We start with a helical minibinder of 69 residues, set against a lysozyme inhibitor LprI-like N-terminal domain-containing protein from Pseudomonas. Every structure and outcome here is computed, and none has been measured in an experiment.

Here is the target sequence: MKINFRFVLVLASLYFLPAHAECINSGTSQEVDECAKAEKNTADARLNGSYKKLIARAQGQYRSDARLGDEFKAKLKDSQRAWLRLRDTNCPLEAFEIEVGQAAYLTTINNCVAGMSLERAAYLDKLLPDI

And here is our starting design: MRPSLEEIARRYAERRGLSPQEQNMFEYYFSGFLLAEPDPEELSDEEIEEYLEEAYRKMRRHLERRRNR

The predicted pose of the binder on its target:
Amino acid sequence: MKINFRFVLVLASLYFLPAHAECINSGTSQEVDECAKAEKNTADARLNGSYKKLIARAQGQYRSDARLGDEFKAKLKDSQRAWLRLRDTNCPLEAFEIEVGQAAYLTTINNCVAGMSLERAAYLDKLLPDI
Amino acid sequence: MRPSLEEIARRYAERRGLSPQEQNMFEYYFSGFLLAEPDPEELSDEEIEEYLEEAYRKMRRHLERRRNR
Repeated sequence: MKINFRFVLVLASLYFLPAHAECINSGTSQEVDECAKAEKNTADARLNGSYKKLIARAQGQYRSDARLGDEFKAKLKDSQRAWLRLRDTNCPLEAFEIEVGQAAYLTTINNCVAGMSLERAAYLDKLLPDI
Repeated sequence: MRPSLEEIARRYAERRGLSPQEQNMFEYYFSGFLLAEPDPEELSDEEIEEYLEEAYRKMRRHLERRRNR
């Protein structure tokens, strides 16, 4: 196996081990691509779960003040949309030298998105902690 | 019962005649919009259609920029 963009993703070792190491040596390029897509889908589901839980925490904490609860949820949705824009402008940088038509392009995008989604989920989990 | 959002997106891509590469990029953008929704299964048909159209436009802009270099 040649060094590929998974080994470039060891650049994330500036901080931590890559979350998608399990897709290394998955076989054909199609199998590697499907594995990266599955890891992205898992990370996105984790982020959606964190988002839903945070909404529930806000509803509970602001139960007696609906205006404040509505404001928190509106700002949270704005923050999620801004994060999505960051994701969509950031991950193409990681795939910058790969032609869009190559399988490695989407594999690289999916790996980047998976990492960003897990990080965002962890951040949302820290907002409005229980007392 | 409404089809899954994944099946809705697949049918949309088929109606637009997207190539496999176009469909992959379209689905990437569409799934991204759903991340800004805490309950995507509660979206109305109109909201879903708006997201499908926007994902299509983002895919087109992305591929057109790469071709015009």

The binder's second helix makes most of the contacts, laying N24, Y28, F33 and L35 against the target's helices. The following loop reaches target Y51 and K77, while the third helix meets target D88, V100 and Y105. We compare each change with the best design so far, which we call the working design.

## D39→E

We begin by lengthening the binder's D39, a loop residue that only grazes target K52. For the D39→E variant, the interface is predicted to bind about the same. Glutamate also just brushes K52, so the extra reach seems to add little, and we keep aspartate.

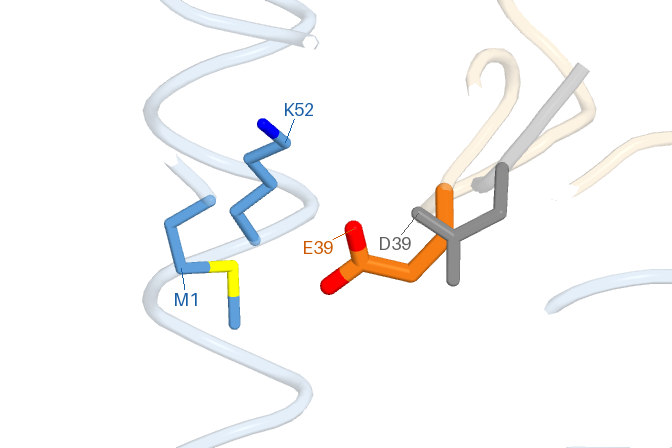
D39→E near target K52, with the old side chain gray, the new one orange and target residues blue. Dashes in these pictures mark polar contacts in a single prediction; some don't hold up in repeat predictions, and the text doesn't count them.

## L63→V

On the binder's third helix, L63→V shortens a residue in glancing contact with target V100. Our model estimates that this leaves binding essentially unchanged. Valine makes no lasting contact, which suggests that the original touch matters little. Leucine stays.

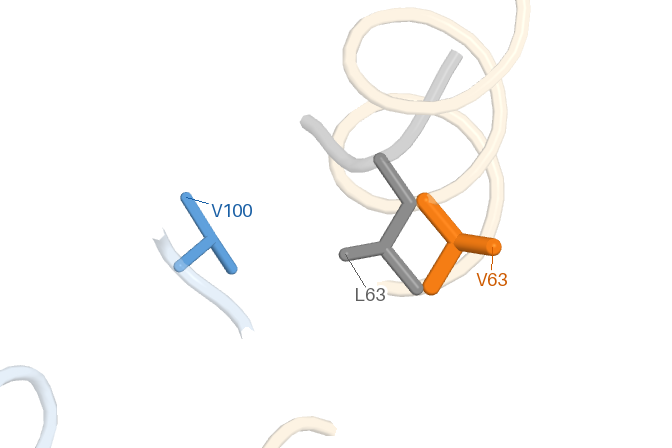
L63→V beside target V100.

## P38→R

Back in the binder's loop, P38 rests against target Y51. Once P38→R is introduced, the binder is expected to hold the target more loosely. This design cannot be placed reliably, so its contacts offer no explanation, though losing proline's rigidity may play a part. We keep proline.

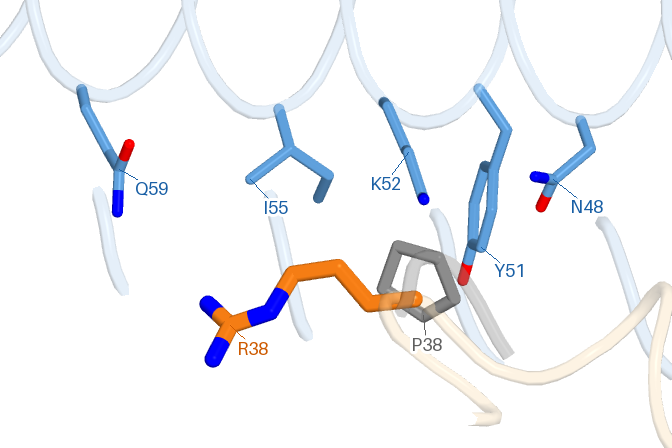
P38→R among target N48, Y51, K52 and I55.

## Y28→I

Let's talk about Y28→I. The binder's tyrosine lies against target K40, R87, D88, I109 and V113, and hydrogen-bonds to D88. The change is predicted to help binding, and it enters the working design.

Isoleucine packs against target K40 and V113, with a backbone hydrogen bond to R87. Elsewhere, binder Q21 meets target L106, binder N24 hydrogen-bonds to target N110, and binder L35 reaches target N48, although binder P38 loses its packing against target Y51. A more compact nonpolar side chain may let the whole helix settle better.

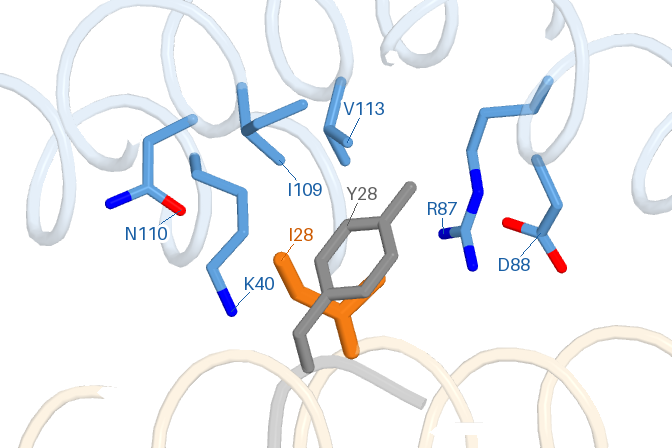
Y28→I with target K40, R87, D88, I109 and V113.

## I28→E

Now we put a charge where the binder's I28 meets target K40, V113 and R87. Once I28→E is in the sequence, predicted affinity is far lower. No trustworthy pose emerges. Despite the basic residues nearby, partly burying a carboxylate probably costs too much, and isoleucine remains.

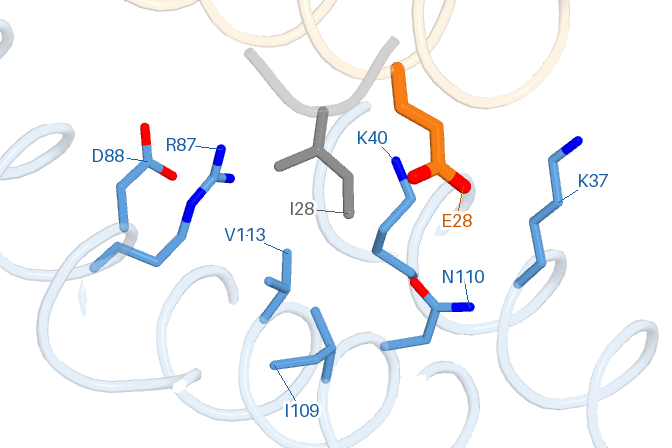
I28→E surrounded by target residues including K40, R87, D88 and V113.

## K58→T

The binder's K58 leans on target D88 and forms a salt bridge with it. For the K58→T variant, computed binding is much the same. Threonine has no steady partner, but other contacts shift: binder E37 gains a salt bridge to target R81, for instance, while binder E27 loses one to target K37. The gains may offset the losses. We retain lysine.

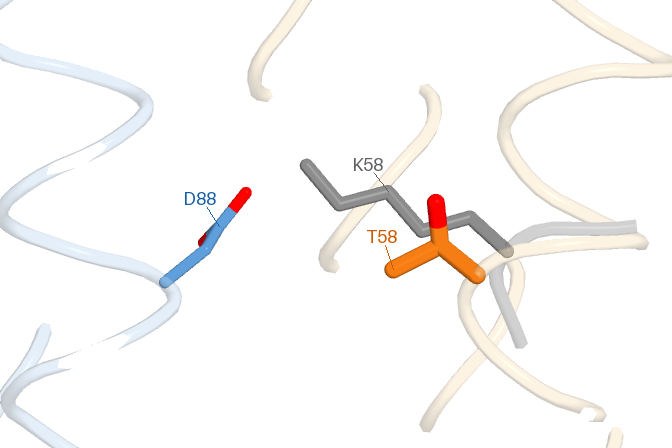
K58→T opposite target D88.

## N24→D

N24→D makes an acid of the binder's asparagine, which touches target L106 and hydrogen-bonds to N110. Our model estimates that this boosts binding greatly, and we carry it forward alongside I28.

Aspartate stays against target L106 and forms a salt bridge with target K37, which gives up binder E27. Among other shifts, binder S31, F33 and L35 gain contacts with target K40, L84 and W83, respectively. The likely reason for the gain is a better placed partner for the target's lysine, with almost no change in side-chain size.

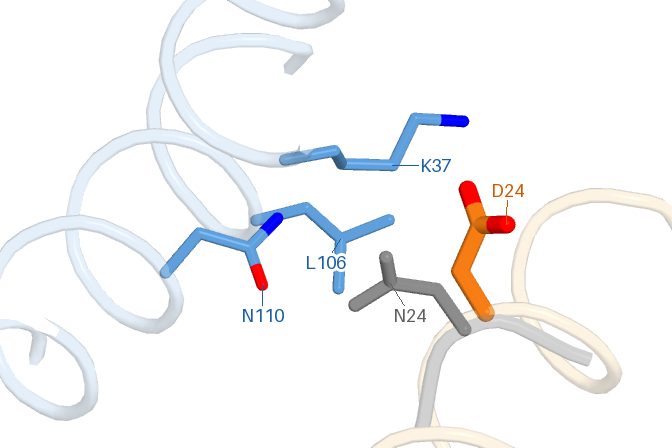
N24→D with target K37, L106 and N110.

## H62→I

The binder's H62 sits against target P92 and hydrogen-bonds to Y105. With H62→I in place, the binder is expected to hold the target about as before. Isoleucine packs against target V100 instead, and a few contacts shift elsewhere. It looks like an even trade, so histidine stays.

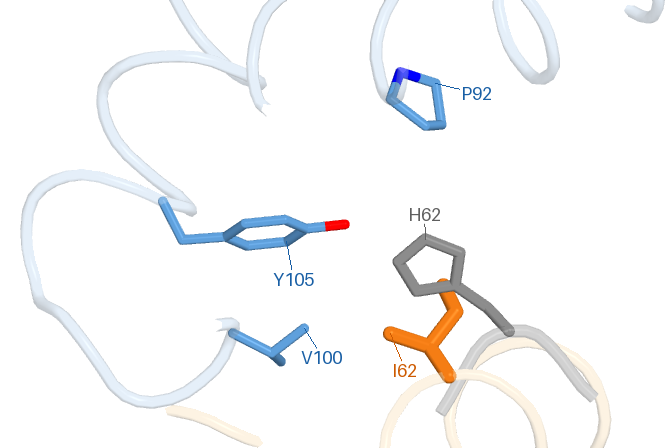
H62→I near target P92, V100 and Y105.

## F33→Y

Let's consider F33→Y, which adds a hydroxyl to the binder's ring lying on target L84. It makes little difference to predicted binding. Tyrosine keeps the same contact, suggesting that the ring does the work. We keep phenylalanine.

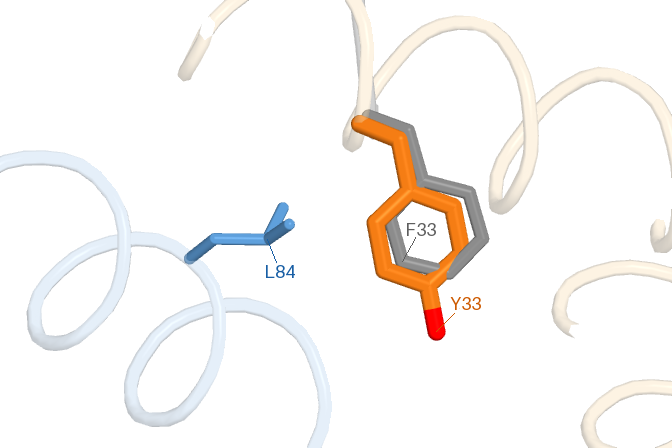
F33→Y beside target L84.

## S31→L

The binder's S31 hydrogen-bonds to target K40. Once S31→L is in the sequence, modelled affinity is about the same. Leucine finds no stable contact, so that hydrogen bond appears dispensable. The working design keeps serine.

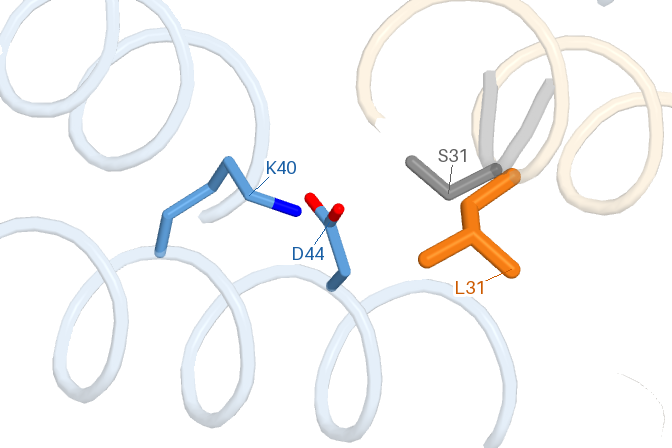
S31→L near target K40 and D44.

## A36→G

The binder's A36 nestles against target Q80 and R81, with a backbone hydrogen bond to Y51. For the A36→G variant, the interface is predicted to bind worse. Glycine only skims target Y51, K77 and Q80. Removing the methyl group probably costs packing and may loosen the end of the helix, so we set this change aside.

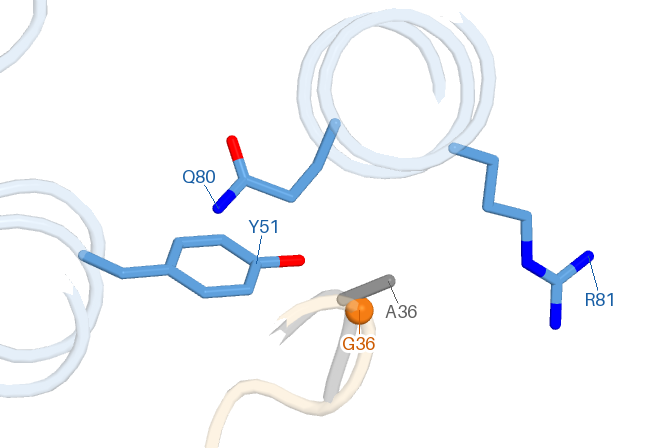
A36→G with target Y51, Q80 and R81.

## P38→R alongside D24 and I28

We return to P38→R, now in a working design carrying D24 and I28, where the proline again rests on target Y51. Our model estimates that the change diminishes binding. Arginine reaches target I55 but brings its positive charge close to target K73, and binder I28 and A36 each lose some packing. Repulsion and a floppier loop could both contribute. Proline stays.

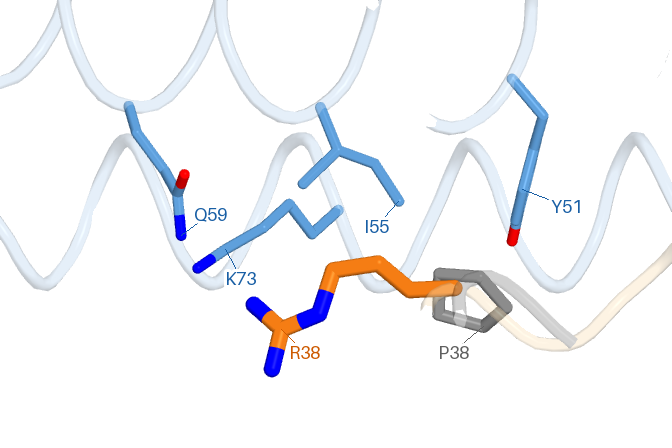
P38→R with target Y51, I55, Q59 and K73.

## L35→R

The binder's L35 tucks against target D44, L47 and W83, with a backbone hydrogen bond to Q80. Once L35→R is introduced, the binder is expected to hold the target far more loosely. The model cannot settle on a placement, but a long, charged side chain plausibly fits poorly in this largely nonpolar spot. We keep leucine.

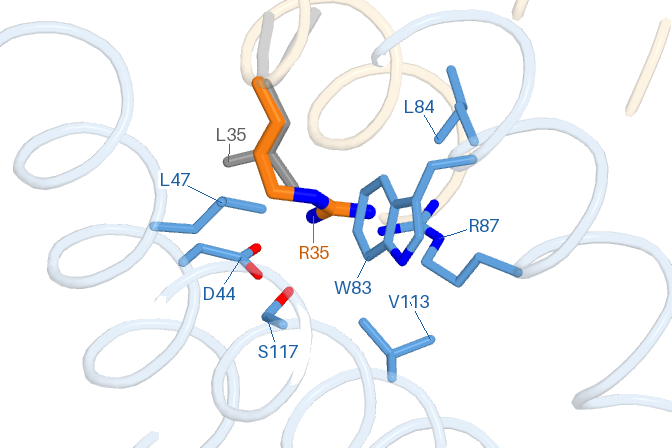
L35→R laid onto the working design's pose, near target D44, L47, W83 and R87.

## L35→Y

Let's turn to L35→Y, which offers an aromatic ring where the binder's leucine meets target D44, L47 and W83. It is predicted to hurt binding badly. Tyrosine touches target D44 and N48, without the packing against L47 and W83 or the bond to Q80. The ring is probably too bulky to sit where leucine does, and we leave it out.

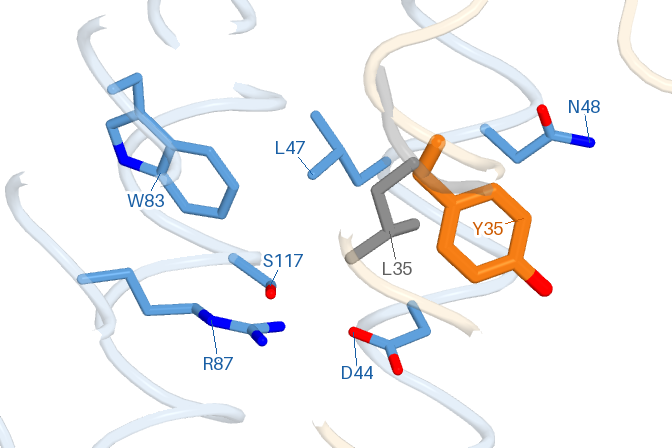
L35→Y among target D44, L47, N48 and W83.

## A36→L

A36→L enlarges the binder's alanine, which contacts target Y51, Q80 and R81. Once it is in the sequence, predicted affinity is higher, and the change joins the working design.

Leucine preserves those contacts and adds target L84. In the binder's loop, E37 and P38 gain backbone hydrogen bonds to target N48, and binder D39 forms a salt bridge with target K52. Glycine, alanine and leucine rank in order of size, which suggests that filling this space helps seat the helix end and the loop.

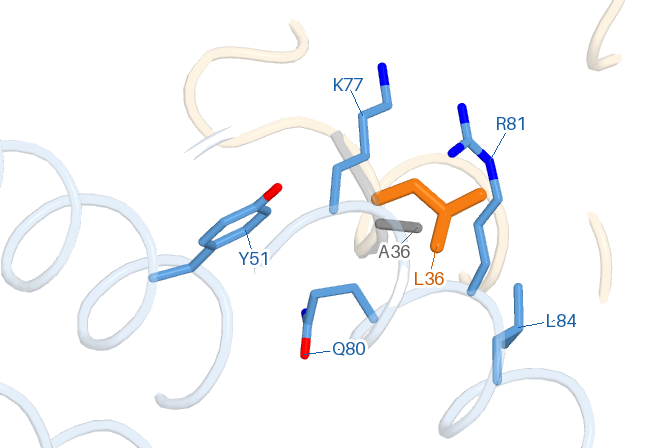
A36→L with target Y51, Q80, R81 and L84.

## Q21→E

The binder's Q21 lies against target V100 and hydrogen-bonds to its backbone. For the Q21→E variant, the modelled interface binds much as before. Glutamate still touches target V100 and bonds to the backbone of neighbouring G101, apparently an equivalent arrangement. Glutamine stays.

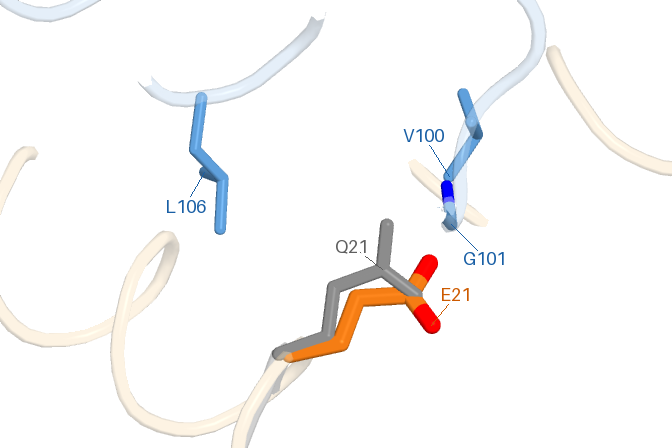
Q21→E near target V100, G101 and L106.

## S31→N

S31→N places an amide where the binder's serine hydrogen-bonds to target K40. Our model estimates that binding hardly changes. Asparagine makes only faint contact with target K40, N41 and D44, while binder Q21 replaces M25 against target L106. As with leucine, losing serine's bond seems to cost little. We keep serine.

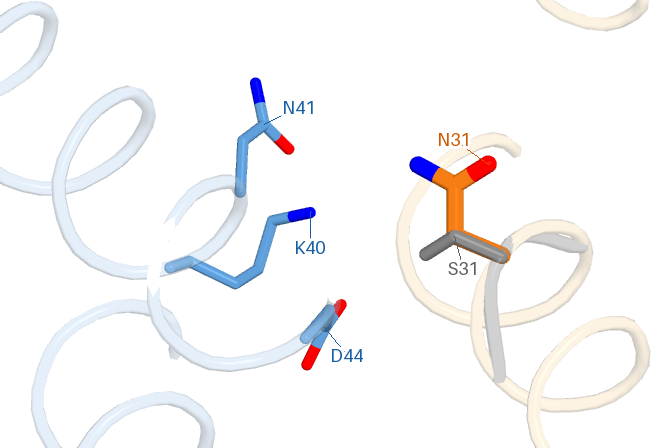
S31→N near target K40, N41 and D44.

## What this target wants

The best design of the series carries N24→D/Y28→I/A36→L. It is predicted to bind far better than the start, and its interface is modelled with confidence.

Here is its sequence: MRPSLEEIARRYAERRGLSPQEQDMFEIYFSGFLLLEPDPEELSDEEIEEYLEEAYRKMRRHLERRRNR

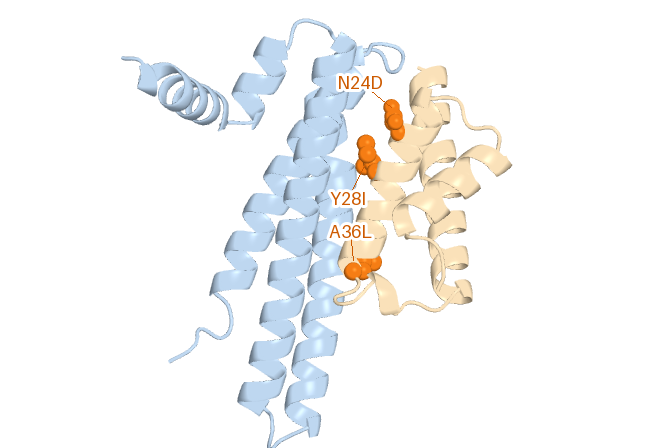
The whole final complex, with the target pale blue, the binder pale orange and the side chains of N24→D/Y28→I/A36→L as orange spheres.

The predictions favor an interface carried by the binder's second helix. They call for aspartate at 24 to pair with target K37, and a compact nonpolar residue at 28 against target K40. They also favor leucine at 35 against target L47 and W83, leucine at 36 reaching target L84, and proline at 38 in the adjoining loop.

Binder positions 21, 31, 33, 39, 58, 62 and 63 tolerate the changes tried, even some that remove a hydrogen bond or salt bridge. What the predictions tell us to avoid is glutamate or a bulky tyrosine at 28, arginine or tyrosine at 35, glycine at 36 and arginine at 38.